Biochemist: The target is a Legionella vir region protein from the Chlorobium/Pelodictyon group: MSLFNKLFGEKSYPSPDIKIGAQYGGGIIFFIDQTGVHGLIAAKSDMEGSSPGIAAMKGLSEGLFNWPDAVEACRKSEAGGFRDWILPDKEQLNQLFMHKRVVGGFVQDSATYWSSSESPDGGGWIKAGIWIKDFSRFGNQSAEPKDAYNRVRAIRAF

The starting design is a 63-residue minibinder: NNMSPETRQAFIDIFEDMVVAIEEFDEKVDAGEASDDEIASFIEEAIEGGQQLIQSLQKYMQQ

Modelled complex:
Amino acid sequence: MSLFNKLFGEKSYPSPDIKIGAQYGGGIIFFIDQTGVHGLIAAKSDMEGSSPGIAAMKGLSEGLFNWPDAVEACRKSEAGGFRDWILPDKEQLNQLFMHKRVVGGFVQDSATYWSSSESPDGGGWIKAGIWIKDFSRFGNQSAEPKDAYNRVRAIRAF
Amino acid sequence: NNMSPETRQAFIDIFEDMVVAIEEFDEKVDAGEASDDEIASFIEEAIEGGQQLIQSLQKYMQQ
Repeated sequence: MSLFNKLFGEKSYPSPDIKIGAQYGGGIIFFIDQTGVHGLIAAKSDMEGSSPGIAAMKGLSEGLFNWPDAVEACRKSEAGGFRDWILPDKEQLNQLFMHKRVVGGFVQDSATYWSSSESPDGGGWIKAGIWIKDFSRFGNQSAEPKDAYNRVRAIRAF
Repeated sequence: NNMSPETRQAFIDIFEDMVVAIEEFDEKVDAGEASDDEIASFIEEAIEGGQQLIQSLQKYMQQ
């Protein structure tokens, strides 16, 4: 019998403190659903690495991926010992932007981030492609071709 | 439906960041360091960003 169980009992362990901005499940909570115990976790930093083509050409292109490589990088990530990292969809990326101060670690200038959401016609004034969001200044959304290069912040559900 | 204190603070934080960006750009314009094209682009970005922020706020206020 452990000393911990004798002092606190098995049924008296405190519940986790689940709130936006808390460190939890290998990252930082940025969304909590109405149950109060499910939500979304952001990785603590941007995805490391880069698409091979840009790395060879630029030398200073760490953290930049074309879209297929961005999706694959999330799938392969084992950050925090977890293997269920994904690329956020358009709405999840918007939620992430809204909480960028508490999540932290975003690039400050010229910082566009991939979503998993396709935009087949580009919404009138934007090109068809994949939705991205600019995490600088005003949080503008636009679409880019799959062979463009943008940053990645992986998320996971809990 | 009620906005949590954390969500309310997030809207305030984003708005404050937008104000800072506008103030910094105004200084660039006052210094003569922004072209007409840069000014037009900045205004378009600010309008679109503000519209997106309003849309997000409206989703929290809908019944």

How does it sit?

Structural biologist: Two helices lie against the target. Binder Phe11, Ile14 and Leu53 meet target Met98, while binder Met18, Ala21, Ile22, Phe42 and Ala46 gather around target Phe138. Binder Asp13, Glu16 and Asp17 pair with the target's Lys100/Arg101 patch. All structures and binding outcomes here are computed, not measured.

Biochemist: The first candidate is p.Ile14Val, where binder isoleucine touches target Phe97, Met98 and Lys100. Would it be expected to bind less well than the parent sequence?

Structural biologist: No, comparable binding is predicted, and the parent stays. Valine loses Lys100 but keeps Phe97 and Met98, probably the contacts that matter more.

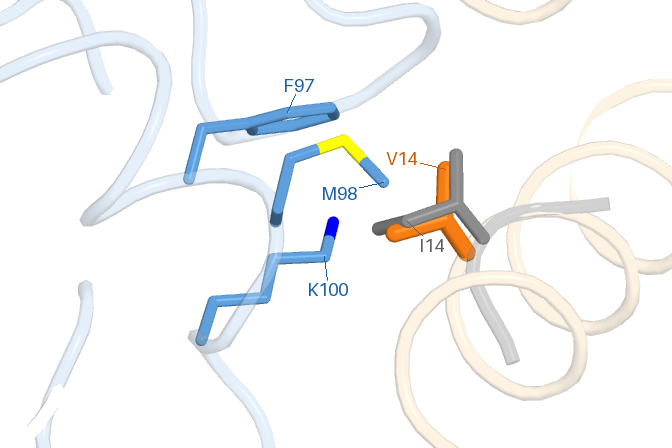
The p.Ile14Val swap beside target Phe97, Met98 and Lys100, with the old side chain gray, the new one orange and target residues blue. In every panel, a dashed line is a polar contact in that particular model; some don't hold up in repeat predictions, and the text doesn't count them.

Biochemist: Binder Glu48 grazes target Asn140. After p.Glu48Gln, is predicted binding more or less avid?

Structural biologist: Apparently neither; predicted binding looks unchanged, so the swap is dropped. Glutamine hydrogen-bonds to Asn140, but that may merely replace bonds to water.

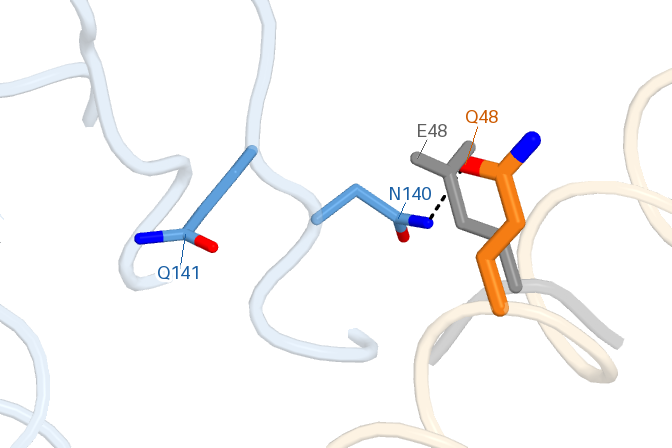
The p.Glu48Gln swap beside target Asn140 and Gln141.

Biochemist: Binder Ser56 just reaches target Asn94. True or false: p.Ser56Thr would boost predicted affinity.

Structural biologist: True, predicted affinity goes up, and this becomes the parent sequence. Threonine hydrogen-bonds to Asn94 and rests against target Met98. Its hydroxyl and methyl seem to suit a spot where polar and nonpolar surfaces meet.

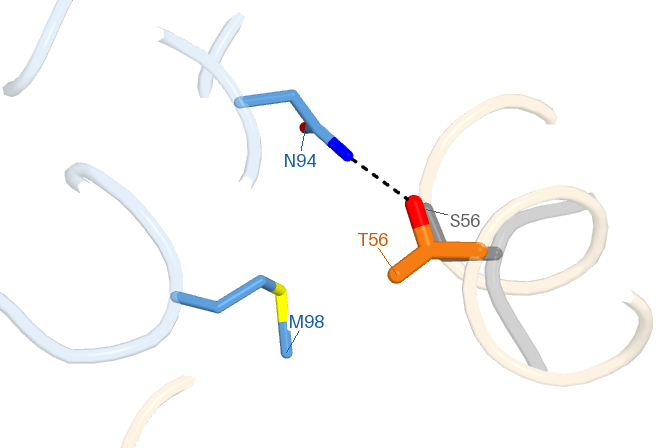
The p.Ser56Thr swap beside target Asn94 and Met98.

Biochemist: Binder Phe11 contacts target Met98, and Asp17 forms salt bridges with target Lys100 and Arg101. Would p.Phe11Leu with p.Asp17Ser be expected to bind less well?

Structural biologist: Yes, much weaker binding is predicted, so neither is kept. Leucine still meets Met98, but serine only skims Lys100. Binder Asp13 also loses its backbone hydrogen bond with Arg101, though Ala10 gains target His99. Losing the charge pairing is a plausible cause, but the smaller residue at 11 may share the blame.

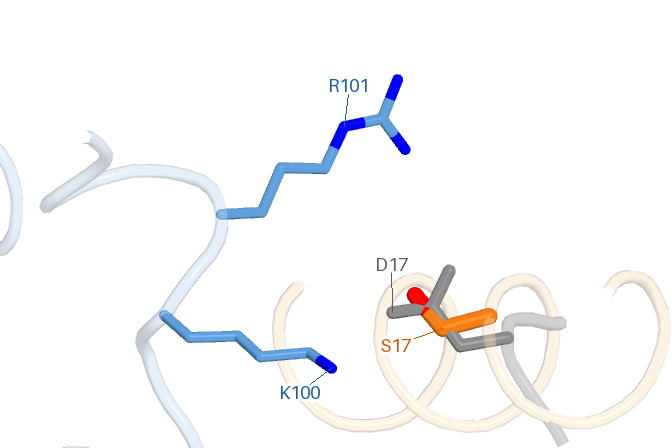
The p.Asp17Ser swap beside target Lys100 and Arg101.

Biochemist: Now p.Ile14Val returns with p.Gln52Leu. Binder Ile14 sits as before, and Gln52 hydrogen-bonds to target Lys133 and touches Gln141. Is modelled binding more or less avid?

Structural biologist: More avid, the prediction suggests, and both enter the parent sequence. Valine again keeps Phe97 and Met98, leucine keeps Gln141 without the hydrogen bond, and binder Ala10 picks up target His99. Since valine was neutral earlier, leucine may be helping through nonpolar packing or its preference for helices, but it is never tried alone.

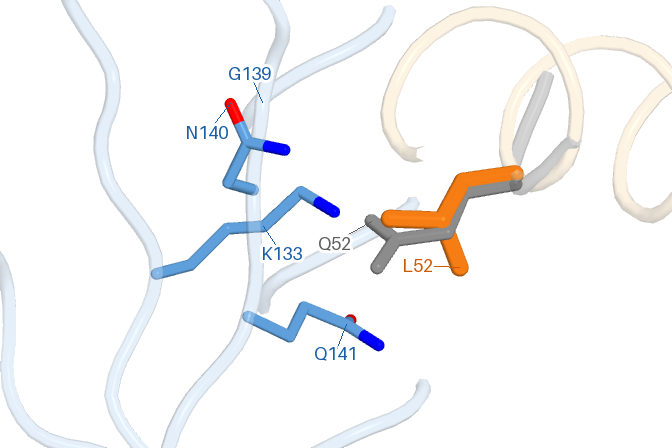
The p.Gln52Leu swap beside target Lys133, Gly139, Asn140 and Gln141.

Biochemist: Binder Thr56 holds target Asn94 and Met98. True or false: p.Thr56Ala would raise computed affinity.

Structural biologist: False; predicted affinity goes down, and threonine stays. Alanine cannot bond to Asn94 and hardly reaches Met98. With serine also trailing, the position seems to want both hydroxyl and methyl.

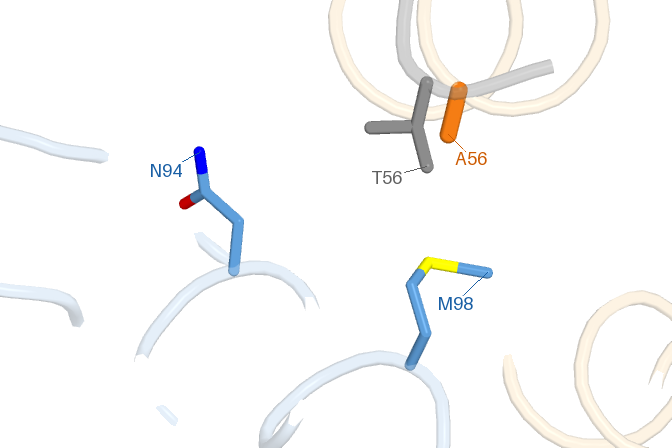
The p.Thr56Ala swap beside target Asn94 and Met98.

Biochemist: Binder Phe42 lies against target Arg137 and Phe138, while Gly49 brushes Phe138 and Asn140. Would p.Phe42Met with p.Gly49Phe be expected to bind less well?

Structural biologist: Yes, far weaker binding is predicted, and the parent stands. The binder has no reliable modelled placement, so there are no new contacts to read. A ring may not fit where glycine was, or Phe42 may be missed; this candidate cannot separate the two.

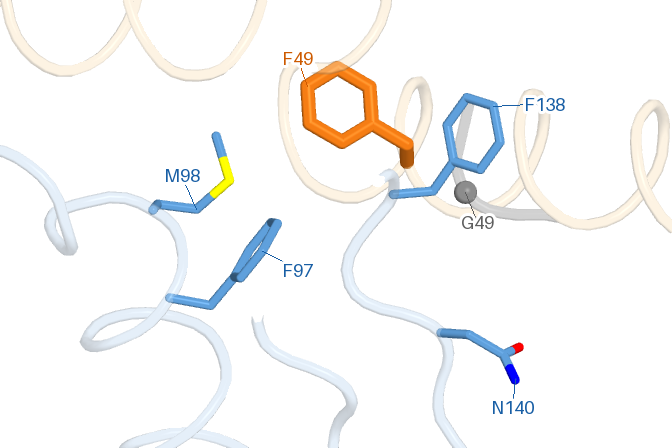
The p.Gly49Phe swap with target Phe97, Met98, Phe138 and Asn140.

Biochemist: Binder Ala10 touches target His99, and Met18 touches target Phe138. After p.Ala10Val with p.Met18Gln, is predicted binding tighter or looser?

Structural biologist: Looser, by the prediction, so both are discarded. Valine adds Met98 and glutamine still meets Phe138, but binder Glu6, Val14 and Ala21 lose target Ile20, Phe97 and Phe138, respectively. Extra bulk at 10 could shift the helix, or a polar amide could suit the aromatic ring poorly.

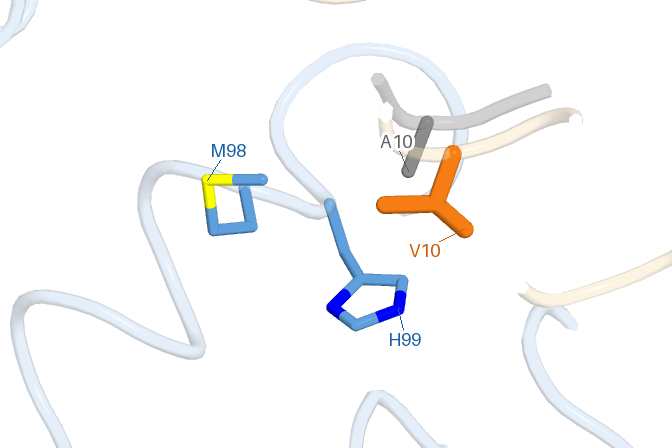
The p.Ala10Val swap beside target Met98 and His99.

Biochemist: Back to binder Gly49, lightly touching target Phe138 and Asn140. True or false: p.Gly49Pro alone would boost modelled affinity.

Structural biologist: False; predicted affinity drops sharply, and glycine remains. Again no trustworthy arrangement emerges. Proline lacks the backbone NH a helix needs and adds bulk close to the target, so distortion and crowding are both plausible.

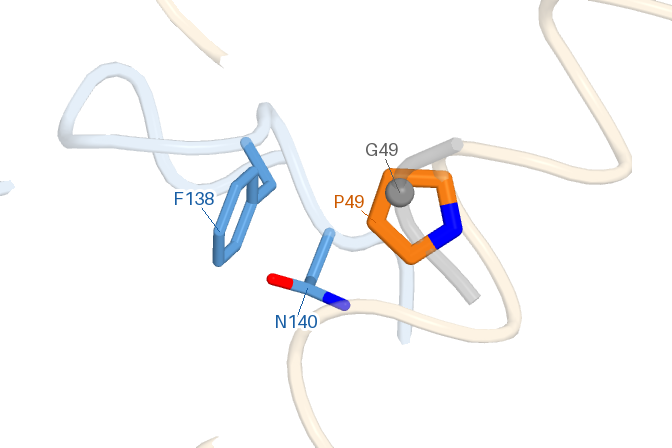
The p.Gly49Pro swap with target Phe138 and Asn140.

Biochemist: Binder Glu6 leans on target Ile20. Would p.Glu6Val be expected to bind less well than the parent sequence?

Structural biologist: Yes, weaker binding is predicted, so it is set aside. Valine still touches Ile20, leaving the contacts uninformative. Perhaps the negative charge is useful near target Lys19.

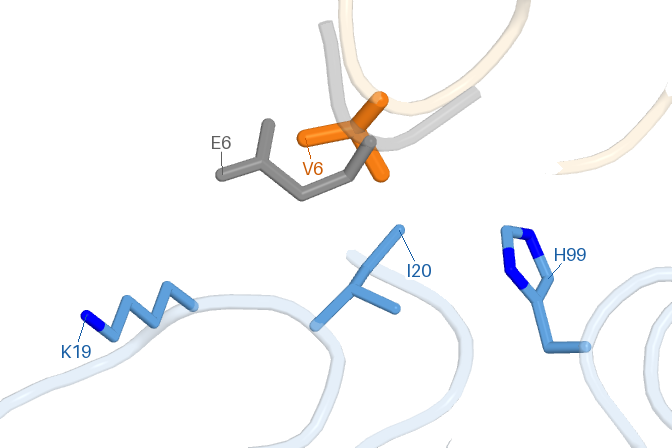
The p.Glu6Val swap beside target Lys19, Ile20 and His99.

Biochemist: Binder Tyr60 hydrogen-bonds to target Gln95. After p.Tyr60Asn, is computed binding more or less avid?

Structural biologist: Less avid in the prediction, and tyrosine stays. Asparagine keeps the Gln95 bond, and binder Ala10 and Gln63 gain target Met98 and Phe31, respectively. However, binder Thr56 loses its bond to Asn94, which suggests the shorter side chain lets the helix settle less favorably.

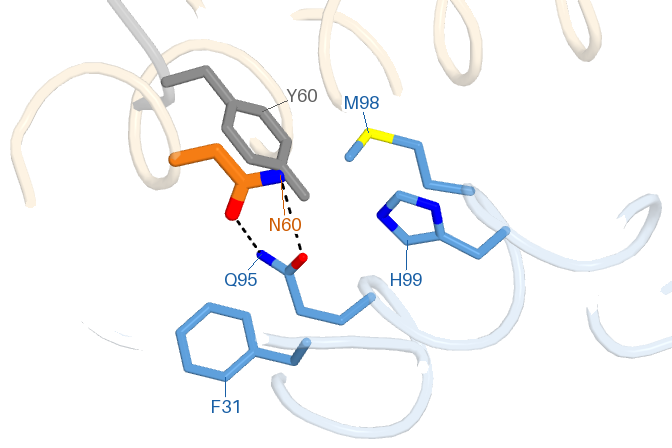
The p.Tyr60Asn swap beside target Phe31, Gln95, Met98 and His99.

Biochemist: Binder Glu6 contacts target Ile20, and Lys59 pairs with target Glu91. True or false: p.Glu6Arg with p.Lys59Arg would raise predicted affinity.

Structural biologist: False; predicted affinity falls a long way, and neither is retained. Arg6 touches Ile20 and bonds to its backbone, Arg59 keeps the salt bridge, and binder Ala21 loses target Arg137. Those contacts hardly explain such a fall. Repulsion from target Lys19 would fit the valine result at 6, but Arg59 could contribute.

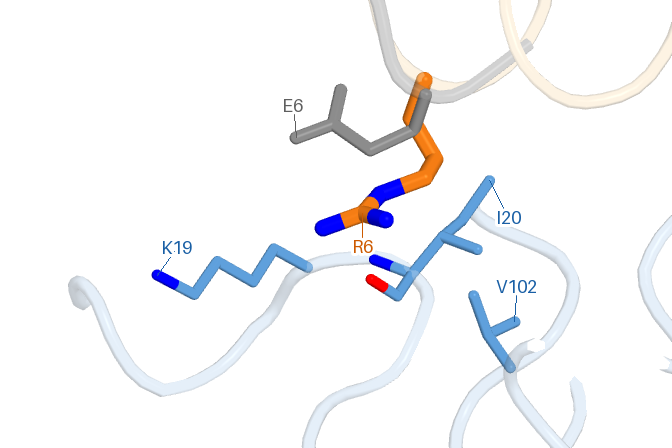
The p.Glu6Arg swap beside target Lys19, Ile20 and Val102.

Biochemist: Binder Leu53 sits against target Met98. Would p.Leu53Tyr be expected to bind less well?

Structural biologist: No, better binding is predicted, and this becomes the parent sequence. Tyrosine keeps Met98, and binder Thr7 gains a hydrogen bond to target His99. Binder Asp13 loses its backbone bond with Arg101, and Ala21 loses Arg137. Aromatic rings pair well with methionine's sulfur, which may outweigh those losses.

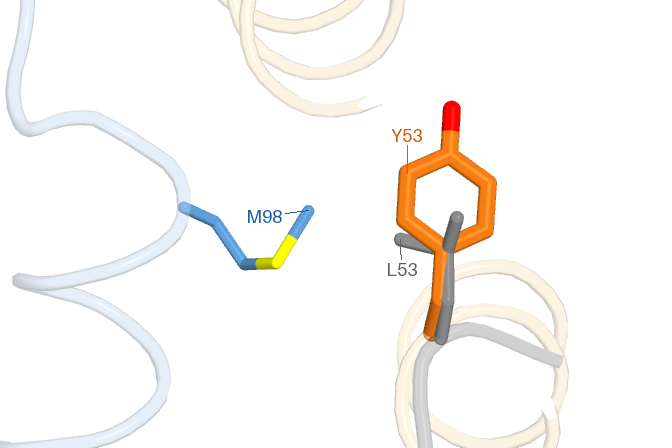
The p.Leu53Tyr swap beside target Met98.

Biochemist: Binder Glu45 forms a salt bridge with target Arg137 and a backbone hydrogen bond with Asn140; Gly49 skims Phe138 and Asn140. After p.Glu45Lys with p.Gly49Val, is modelled binding more or less avid?

Structural biologist: Far less avid, the prediction says, so the parent holds. Lysine trades those bonds for contact with Phe138, and valine presses against Phe138 and Asn140. Binder Val20 and Ala21 gain Arg137 and Asp13 regains its backbone bond, but Phe42 loses Arg137 and Thr56 loses Met98. Charge reversal, crowding at 49 or both could be responsible.

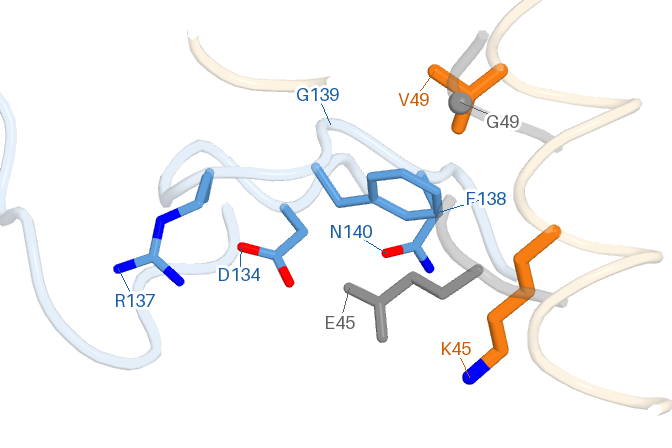
The p.Glu45Lys and p.Gly49Val swaps beside target Asp134, Arg137, Phe138, Gly139 and Asn140.

Biochemist: Binder Leu52 touches target Gln141. True or false: p.Leu52Phe would boost computed affinity.

Structural biologist: False; predicted affinity goes down, and leucine is kept. The ring reaches target Asn94, Phe97, Met98 and Lys133, and binder Asp17 and Ala21 gain some packing. But binder Tyr53 leaves Met98, while Thr7 and Thr56 lose their hydrogen bonds. The ring seems to make room at its neighbors' expense.

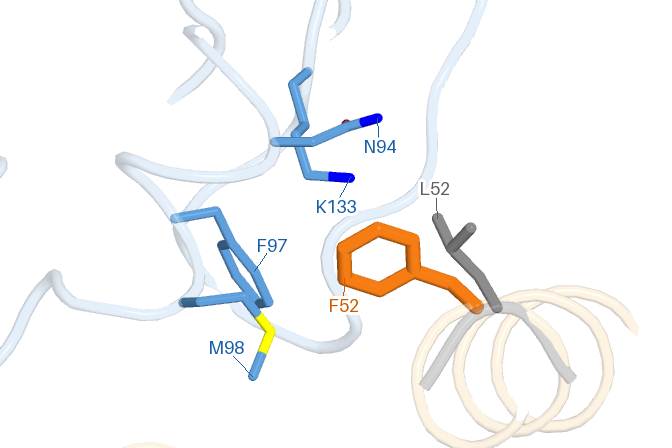
The p.Leu52Phe swap beside target Asn94, Phe97, Met98 and Lys133, with the old binder laid onto the new pose.

Biochemist: Binder Met18 rests on target Phe138. Would p.Met18Ser be expected to bind less well?

Structural biologist: Yes, weaker binding is predicted, so methionine stays. Serine still touches Phe138, and binder Tyr60 regains its bond to Gln95 while Thr7 loses its bond to His99. A long nonpolar side chain probably covers the ring better, which also fits the glutamine candidate.

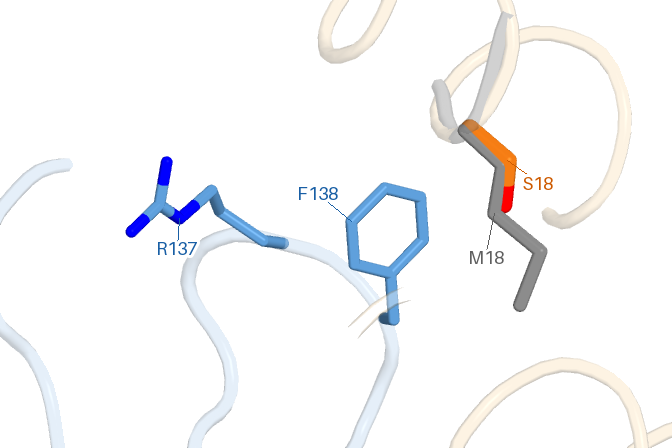
The p.Met18Ser swap beside target Arg137 and Phe138.

Biochemist: Which design comes out best overall?

Structural biologist: The one carrying p.Ile14Val, p.Gln52Leu, p.Leu53Tyr and p.Ser56Thr: NNMSPETRQAFIDVFEDMVVAIEEFDEKVDAGEASDDEIASFIEEAIEGGQLYIQTLQKYMQQ

It is predicted to bind far better than the starting design, with a confidently modelled interface.

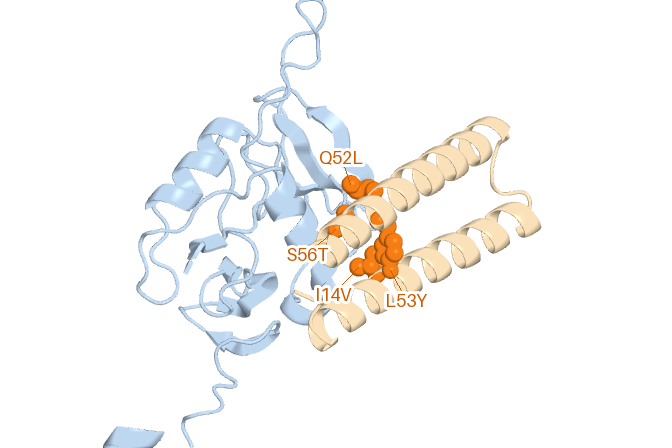
The final complex, with the target pale blue, the binder pale orange and side chains that differ from the start as orange spheres.

Biochemist: So what does this target want from a binder?

Structural biologist: The predictions favor close cover of two nonpolar residues. Around target Met98, that means binder Phe11, valine or isoleucine at 14, tyrosine at 53 and threonine at 56, which also bonds to target Asn94. Around target Phe138, it means binder Met18, Ile22, Phe42 and Ala46, though only Met18 is probed alone. Leucine at 52 and tyrosine at 60 are preferred nearby.

The favored design also matches the target's charges: binder Glu6 with Lys19, Asp13 and Glu16 with Arg101, Asp17 with Lys100 and Arg101, Glu45 with Arg137, and Lys59 with Glu91.

The predictions argue against removing or reversing the acids at 6, 17 and 45, and against replacing Gly49, though much of that evidence comes from paired swaps. They also disfavor polar residues at 18, alanine at 56 and phenylalanine at 52, where new contacts come at the cost of established ones.